The site on this target poses a problem of charge and grease side by side. Much of its surface is arginine: R61, R134, R185, R190, R193 and R263 all lie within it. Next to that positive field is an oily, aromatic patch that includes I139, L141, F247, F250, Y181 and Y182, and beyond it a stretch from E253 to T259 where the target's own backbone is open to hydrogen bonds. A small binder has to answer all of this with a few short helices.

The target was elongation of very long chain fatty acids protein 6, a membrane enzyme that lengthens fatty acids, in the form found in amniotes. The binder was a minibinder of 71 residues. Every verdict on binding in this talk came from a computed estimate of the interface, and the structures were models too; nothing was measured.

The target chain read: MKDTSVHPKKEYEFEKQFNEHEAIQWMQENWKKSFLFSALYAAFIFGGRHLMNKRAKFELRKPLVLWSLSLAVFSIFGAVRTAPYMLYILMTKGLKQSVCDQSFYIGPVSKFWAYAFVLSKAPELGDTIFIILRKQKLIFLHWYHHITVLLYSWYSYKDMVAGGGWFMTMNYGVHAVMYSYYALRAAGFRVSRKFAMFITLSQITQMLVGCVINYLVFSWMQHGQCHSHVQNIIWSSLMYLSYFVLFCHFFFEAYIGKTTKARKVD

The starting binder read: SERERLRERLLERLRRAMVANAPFGIDDEDTVEDALADYLADADNDGDYGDDEVAGMRAMLRELRAARQAQ

Modelled complex:
Amino acid sequence: MKDTSVHPKKEYEFEKQFNEHEAIQWMQENWKKSFLFSALYAAFIFGGRHLMNKRAKFELRKPLVLWSLSLAVFSIFGAVRTAPYMLYILMTKGLKQSVCDQSFYIGPVSKFWAYAFVLSKAPELGDTIFIILRKQKLIFLHWYHHITVLLYSWYSYKDMVAGGGWFMTMNYGVHAVMYSYYALRAAGFRVSRKFAMFITLSQITQMLVGCVINYLVFSWMQHGQCHSHVQNIIWSSLMYLSYFVLFCHFFFEAYIGKTTKARKVD
Amino acid sequence: SERERLRERLLERLRRAMVANAPFGIDDEDTVEDALADYLADADNDGDYGDDEVAGMRAMLRELRAARQAQ
């Protein structure tokens, strides 16, 4: 009785009634629509930047606060509802089971948050709308990440691939902190820049752990112990490795290195 | 010259603040405040900064914050 504190019997009614079978089936039939959303997104950001060249920026601070706060609340709940499950499996059944276990996609609480996670990658494209309309600088890391995470999350969810529980739980946790920071900054609060640096280090750590999980899934799937396939490992590894490199470069430029542009030998 | 070193330090802090804030879409005014705050944090830890230079930057940061508070 005492050691059941993270047991799934504390599910909310909406989590309990969620039909994971229909959700997975819908994604299997519709995952390619993520390409349509990505194409529309690309058209919007490049077309929108062109149109905004001659326009004054929109004053969208209050809507940005509401947007960022909504995503923060969503991510906090996702983290709070999924992390205990992942920690329970890790602590009671070990690392291999926590990585390979597909029950994250169908479990009494996690099934809802798995589907909510992958669907949320489409609305998260809205982050960029605020950047374009407010005439802020759009960096490669930002739009590359939004496109690739949308494509991969829908691709991988439809196959219930191993590693997904950790990928989604870690991302919920990092996003909970990240969107909270966005909301606070948009609302006018002064937040220590060390906190922003901590967020970036967390993102780098997430990407590194993602690479490790992909290696473990690949290794264990060779012995039939983890459900995945070579194409998933390829796409996930390219994604996480590219993110790791891009975030490390960003961290160096933002917090550490003085540029060496004055020298020819760089 | 001392003025040239000041400009280089401030420009570098502004550059870093702009890079760090870009993914978050943070306003230019907030970014300038971040850069000033970072500059002053460096000054507190580095004796190479002049007292008049630091005092001027603190006054500028206070004025920026006061102006934003008045809204």

In the starting model, helix 1 of the binder ran along the E253 to G257 stretch and the oily patch, the loop after it reached toward R134 and the tyrosines, and helix 2 turned a row of acids toward the arginines. Helix 3 lay further back, with R65 and R68 near arginines of the target. Each substitution was made in the current lead, which at first was this starting design, and a variant took over only if it was predicted to bind better.

Trial 1 was N21S. N21 sat on the binder's helix 1 and hydrogen-bonded to the target's R193. The substitution was predicted to impair binding, so the starting design remained the current lead. The model no longer placed S21 reliably against the target. Serine is also polar but shorter, and it may not have reached R193 as well.

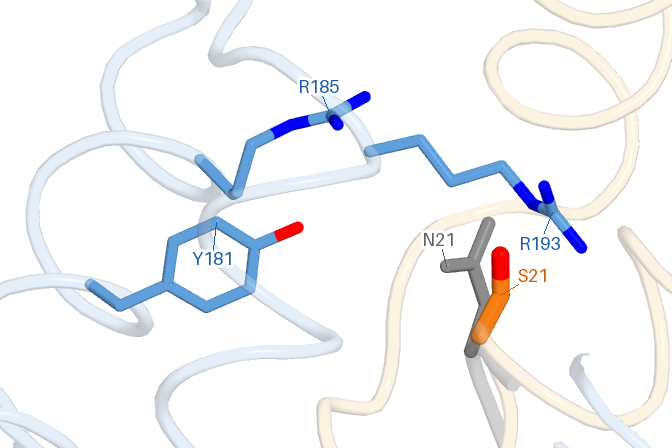
N21S on helix 1 of the binder, with the old side chain in gray, the new one in orange, and the target's Y181, R185 and R193 in blue. The close-ups each come from a single predicted structure, whose polar contacts are dashed; a bond that most other predictions lack is treated as absent in the text.

Trial 2 was D34E, on helix 2. D34 formed a salt bridge with the target's R185 and lay against R193. Computed binding went down, and the lead was unchanged. E34 kept the salt bridge with R185 but lost its contact with R193. Elsewhere, the binder's D38 no longer lay against R193, nor R65 against R190. The charge was the same in both versions, so the extra length of glutamate probably upset a close fit.

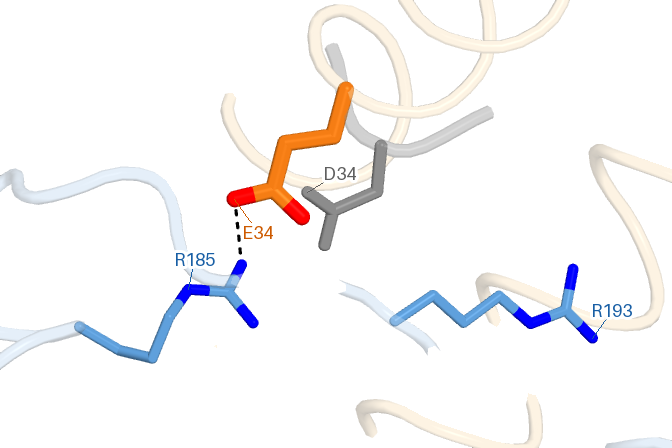
D34E on helix 2 of the binder, beside the target's R185 and R193.

Trial 3 was A17F. A17, on helix 1, made only slight contact with the target's R193. The variant was predicted to bind far worse, and the starting design stayed in front. No dependable contact could be assigned to F17. A likely reason is size: phenylalanine is much bulkier than alanine, and the model showed no settled place for it here.

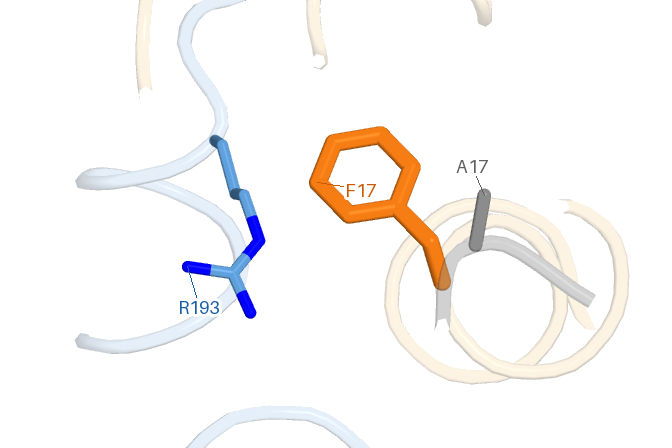
A17F on helix 1 of the binder, with the target's R193.

Trial 4 was D30F. D30, near the start of helix 2, held a salt bridge with the target's R61. Predicted binding fell sharply, and the current lead was kept. F30 had no contact that the model could settle on. Phenylalanine carries no charge, so it could not replace the salt bridge, which probably accounts for at least part of the loss.

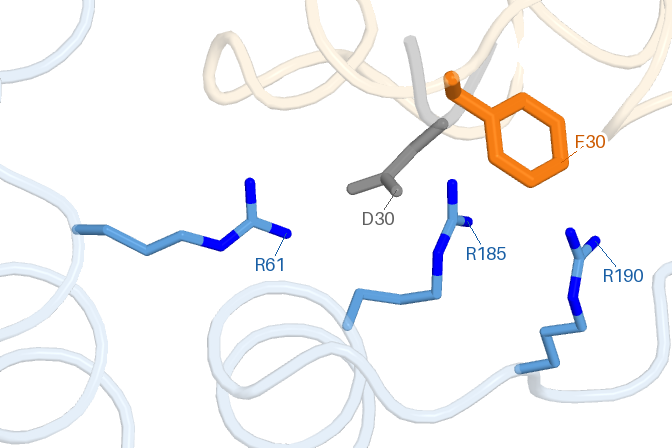
D30F on helix 2 of the binder, near the target's R61, R185 and R190.

Trial 5 was D38S, further along helix 2. D38 both lay against the target's R193 and formed a salt bridge with it. This variant was predicted to bind worse, leaving the lead as it was. S38 could not be placed with any certainty. Serine is polar but neutral, so the salt bridge to R193 was no longer possible, and that is the simplest explanation.

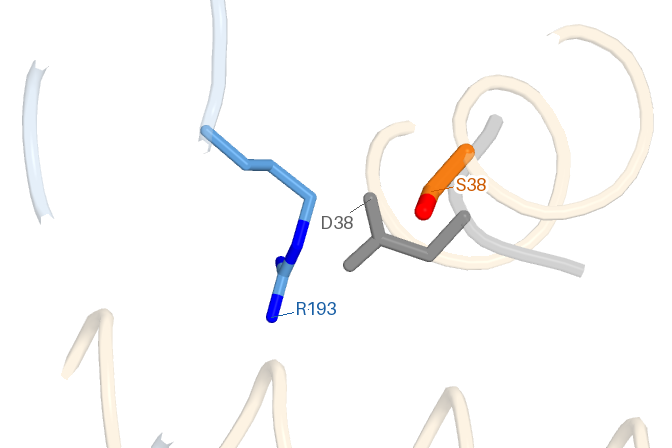
D38S on helix 2 of the binder, facing the target's R193.

Trial 6 went back to position 34 with D34G. In the current lead, D34 still bridged to the target's R185 and touched R193. The substitution was predicted to impair binding, and the starting design held its place. Glycine has no side chain, so it had nothing with which to meet either arginine, and the model gave no trustworthy contact for it. Together with D34E, this suggests that both the charge and the length of aspartate mattered here.

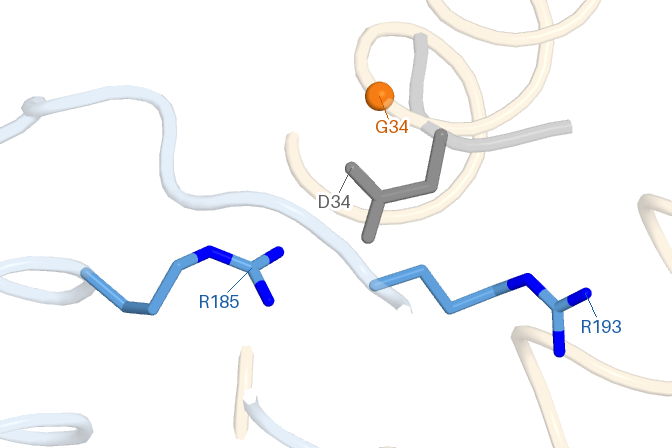
D34G on helix 2 of the binder, beside the target's R185 and R193.

Trial 7 was A20M. A20, on helix 1, sat against the target's Y255. Computed binding dropped by a large margin, and the lead did not change. The contacts of M20 were left unresolved. Methionine is greasy, as alanine is, but far longer, so crowding against the target is the likely problem.

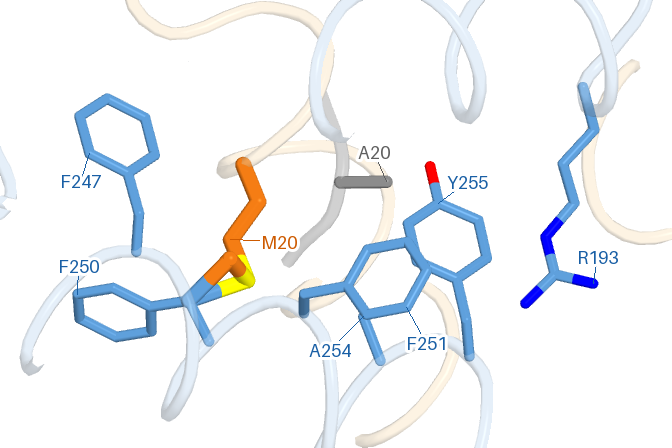
A20M on helix 1 of the binder, surrounded by the target's R193, F247, F250, F251, A254 and Y255.

Trial 8 made two substitutions at once, R16F and D38F. R16, on helix 1, hydrogen-bonded through its side chain to the backbone of the target's I256, while D38, on helix 2, had its contact and salt bridge with R193. The pair was predicted to bind far worse, and the starting design continued as the lead. Neither phenylalanine had a dependable contact. Both substitutions replaced a charged side chain with a greasy one, which probably cost polar links at both ends, but this trial alone cannot divide the blame.

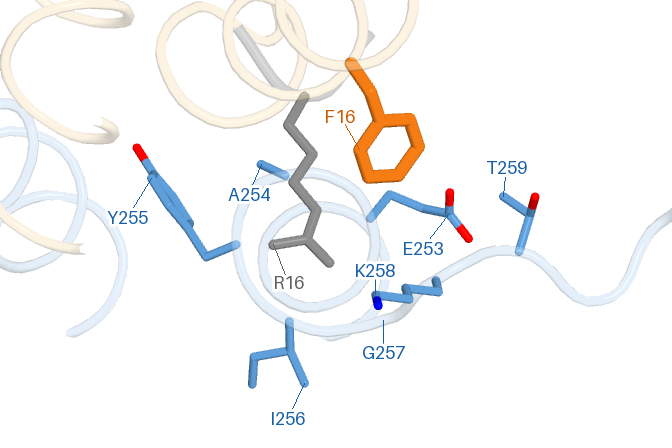
R16F on helix 1 of the binder, with the variant laid onto the earlier design's pose, near the target's E253, A254, Y255, I256, G257, K258 and T259.

Trial 9 was A20F, at the alanine that rested on the target's Y255. Again the variant was predicted to bind far worse, and again the current lead stood. F20 had no clear position at the interface. An aromatic ring might have seemed a natural partner for a tyrosine, but phenylalanine, like methionine before it, is much larger than alanine, and size is the explanation that fits both.

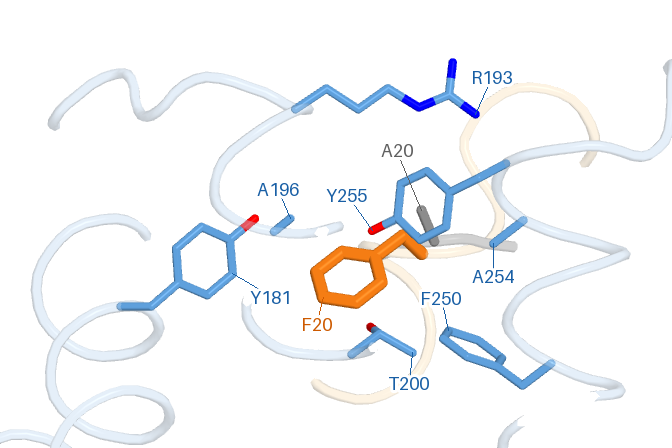
A20F on helix 1 of the binder, near the target's Y181, R193, A196, T200, F250, A254 and Y255.

Trial 10 was R16M, a single substitution at the arginine whose side chain hydrogen-bonded to the backbone of I256. It was predicted to impair binding badly, and the lead was retained. M16 was not placed reliably. Methionine is long and flexible, but it is neither charged nor able to hydrogen-bond as arginine does, so the lost link to the target's backbone is the probable cause. Here the loss of R16 was enough by itself to bring a large predicted drop.

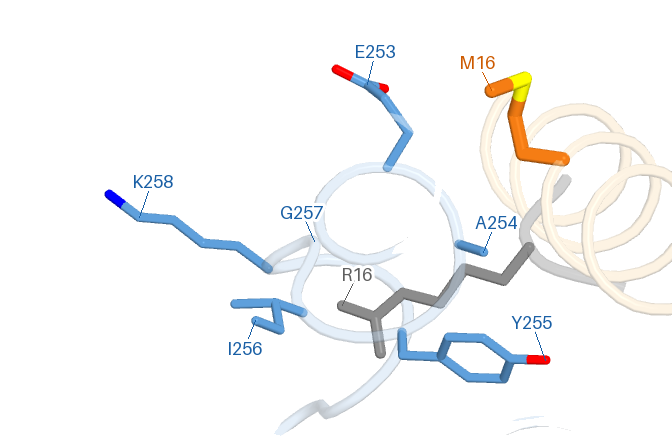
R16M on helix 1 of the binder, alongside the target's E253, A254, Y255, I256, G257 and K258.

Trial 11 was I26Q, in the loop between helices 1 and 2. I26 lay against the target's R185. Computed binding went down steeply, and the starting design remained in front. The model could not fix Q26 against the target. Glutamine is polar where isoleucine is greasy, so the position probably favored a side chain that gains from being buried.

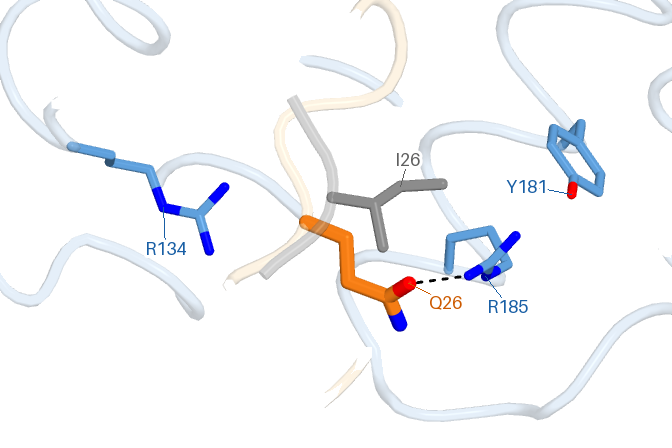
I26Q in the binder's loop, near the target's R134, Y181 and R185.

Trial 12 paired P23Y with A37Q. P23, at the end of helix 1, touched the target's I139 and F250; A37, on helix 2, had no steady contact with the target. The double variant was predicted to bind better and became the current lead. Y23 still met I139 and F250, and now reached L141 and F247 as well, while its backbone hydrogen-bonded to H142. Q37 had no steady contact either. The broad aromatic side chain of tyrosine suits a greasy patch, which makes P23Y the likelier source of the gain, but the two were not tested apart.

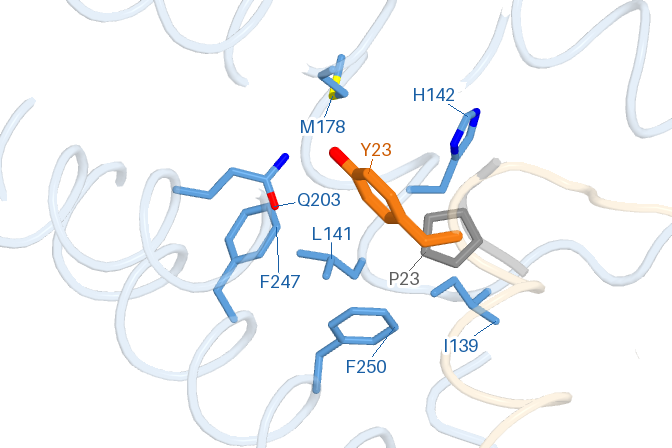
P23Y at the end of helix 1 of the binder, with the target's I139, L141, H142, M178, Q203, F247 and F250.

Trial 13 was F24Q, made in that new lead. F24, in the loop, lay against the target's M178, Y181 and Y182, and its backbone hydrogen-bonded to Y182. The substitution was predicted to improve binding, so it was carried forward. Q24 gave up M178 and Y181 but hydrogen-bonded to D127, and lay against D127 and Y182. The binder's I26 gained a contact with Y182, while D38 stopped lying against R193, though its salt bridge there remained. The likely benefit was a polar partner for D127, which phenylalanine could not offer.

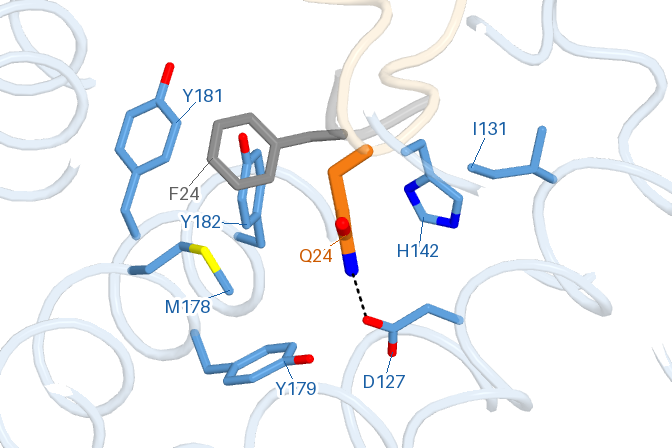
F24Q in the binder's loop, near the target's D127, I131, H142, M178, Y179, Y181 and Y182.

Trial 14 was R68L, on helix 3. R68 sat close to the target's R61, positive charge facing positive charge. Computed binding went up, and this variant became the current lead. L68 had no steady contact of its own. D38 lay against R193 once more, and the binder's R65 was no longer noted as a like charge close to R190. Since leucine added no contact, the gain probably came from removing repulsion.

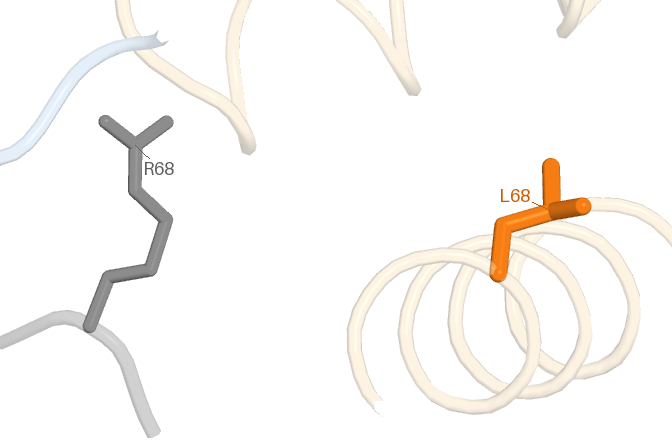
R68L on helix 3 of the binder, with the old binder laid onto the new pose and no target residue close enough to be drawn.

Trial 15 was N21D. In the current lead, N21 made only a faint contact with the target's R185. The variant was predicted to bind worse, and the lead stayed put. D21 did form a salt bridge with R185, but D38 lost both its contact and its salt bridge with R193. A new acid among arginines looks sensible on charge alone; here it seems to have gained one partner at the expense of another.

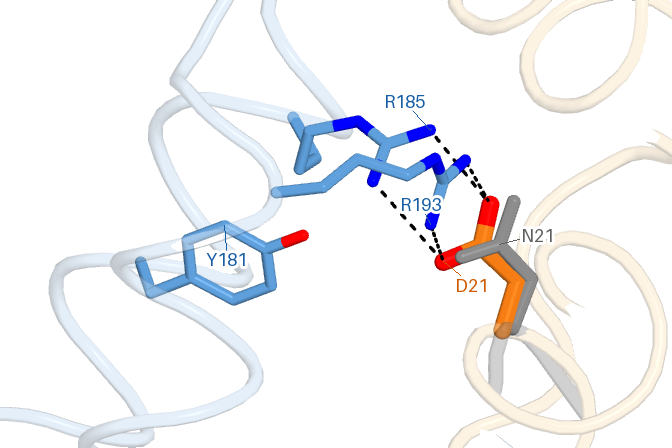
N21D on helix 1 of the binder, with the target's Y181, R185 and R193.

Trial 16 combined V19H and G25N. V19, on helix 1, lay against the target's F250, E253 and A254; G25, in the loop, hydrogen-bonded to R134 through its backbone. Together they were predicted to impair binding severely, and the current lead was kept. Neither H19 nor N25 had a contact that could be trusted. Histidine is more polar than valine and asparagine is bulkier than glycine, so either could have done harm, and nothing here separates them.

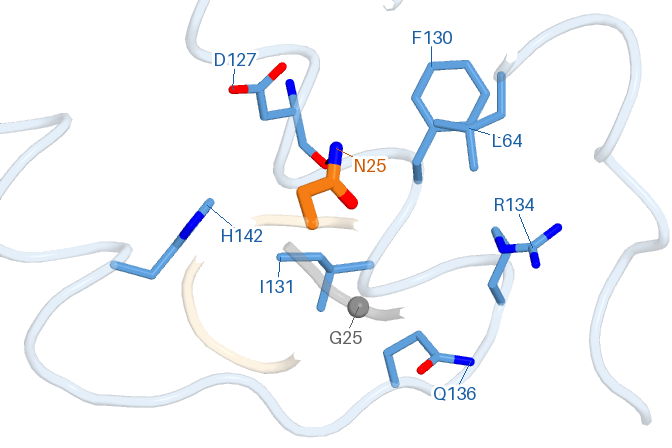
G25N in the binder's loop, near the target's L64, D127, F130, I131, R134, Q136 and H142.

Trial 17 was Q24W. Q24 hydrogen-bonded to the target's D127 and lay against D127 and Y182. Predicted binding worsened, and the lead was unchanged. W24 spread over D127, M178, Y179 and Y182 and hydrogen-bonded to Y182, yet it lost the hydrogen bond to D127. Wider aromatic contact apparently did not make up for that polar link.

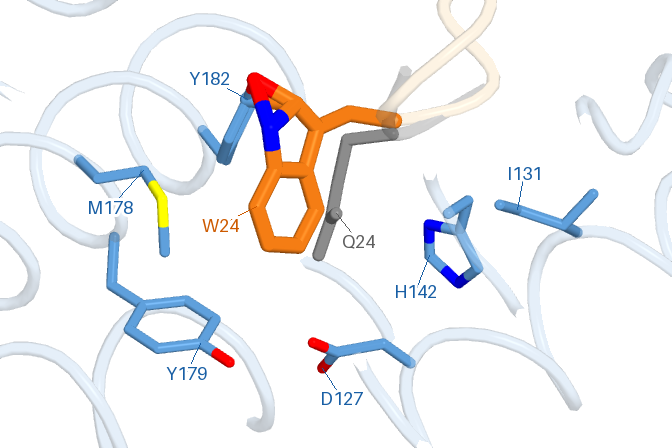
Q24W in the binder's loop, with the target's D127, I131, H142, M178, Y179 and Y182.

Trial 18 was Y23L. Y23 lay against the target's I139, L141, H142, F247 and F250, and its backbone hydrogen-bonded to H142. The variant was predicted to bind far worse, so the current lead stood. L23 could not be placed reliably. Leucine is greasy but smaller, with no aromatic ring, so it probably filled the patch less well.

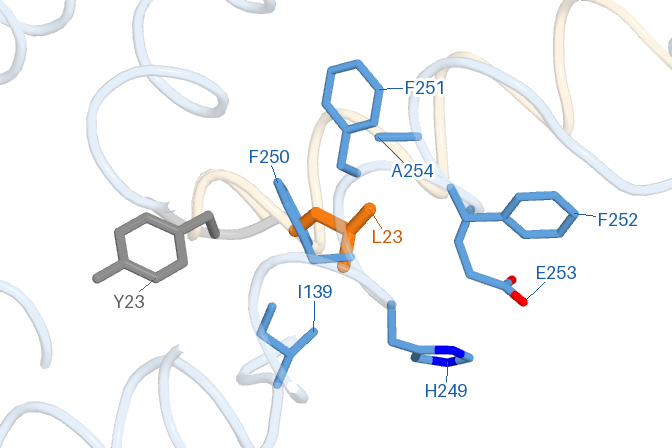
Y23L at the end of helix 1 of the binder, with the variant laid onto the earlier design's pose, near the target's I139, H249, F250, F251, F252, E253 and A254.

That closed the series. The best design was the one from trial 14, carrying P23Y, A37Q, F24Q and R68L, and it was predicted to bind far better than the starting design. In its model, Q37 lay against the target's R190.

The final binder read: SERERLRERLLERLRRAMVANAYQGIDDEDTVEDALQDYLADADNDGDYGDDEVAGMRAMLRELRAALQAQ

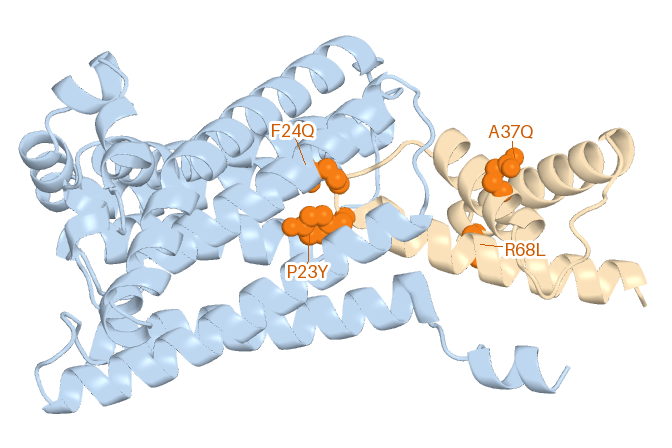
The whole final complex, with the target in pale blue, the binder in pale orange, and the side chains that differ from the start as orange spheres.

So what does this target want from a binder? The predictions favor acids on helix 2, facing the arginines: D30 for R61, D34 for R185 and R190, and D38 for R193. Aspartate was favored over glutamate at 34, and an added acid at 21 was no help, so placement seems to count as much as charge. On helix 1, the predictions favor an arginine at 16, whose side chain can hydrogen-bond to the backbone of I256, and a small residue at 20, against Y255. Position 17 also did poorly with a large aromatic.

At 23, tyrosine was clearly favored over leucine on the greasy patch; its advantage over proline is likely but was only seen together with A37Q. At 24, glutamine, which can hydrogen-bond to D127, was favored over both phenylalanine and tryptophan. At 26, the predictions favor greasy isoleucine over glutamine. Valine at 19 and glycine at 25 are best kept for now, though which of them mattered is still open. What to avoid is positive charge facing the target's arginines, as at 68, where a neutral leucine was preferred, and bulk where the helix runs close to the target. Whether any of these designs truly binds remains unknown.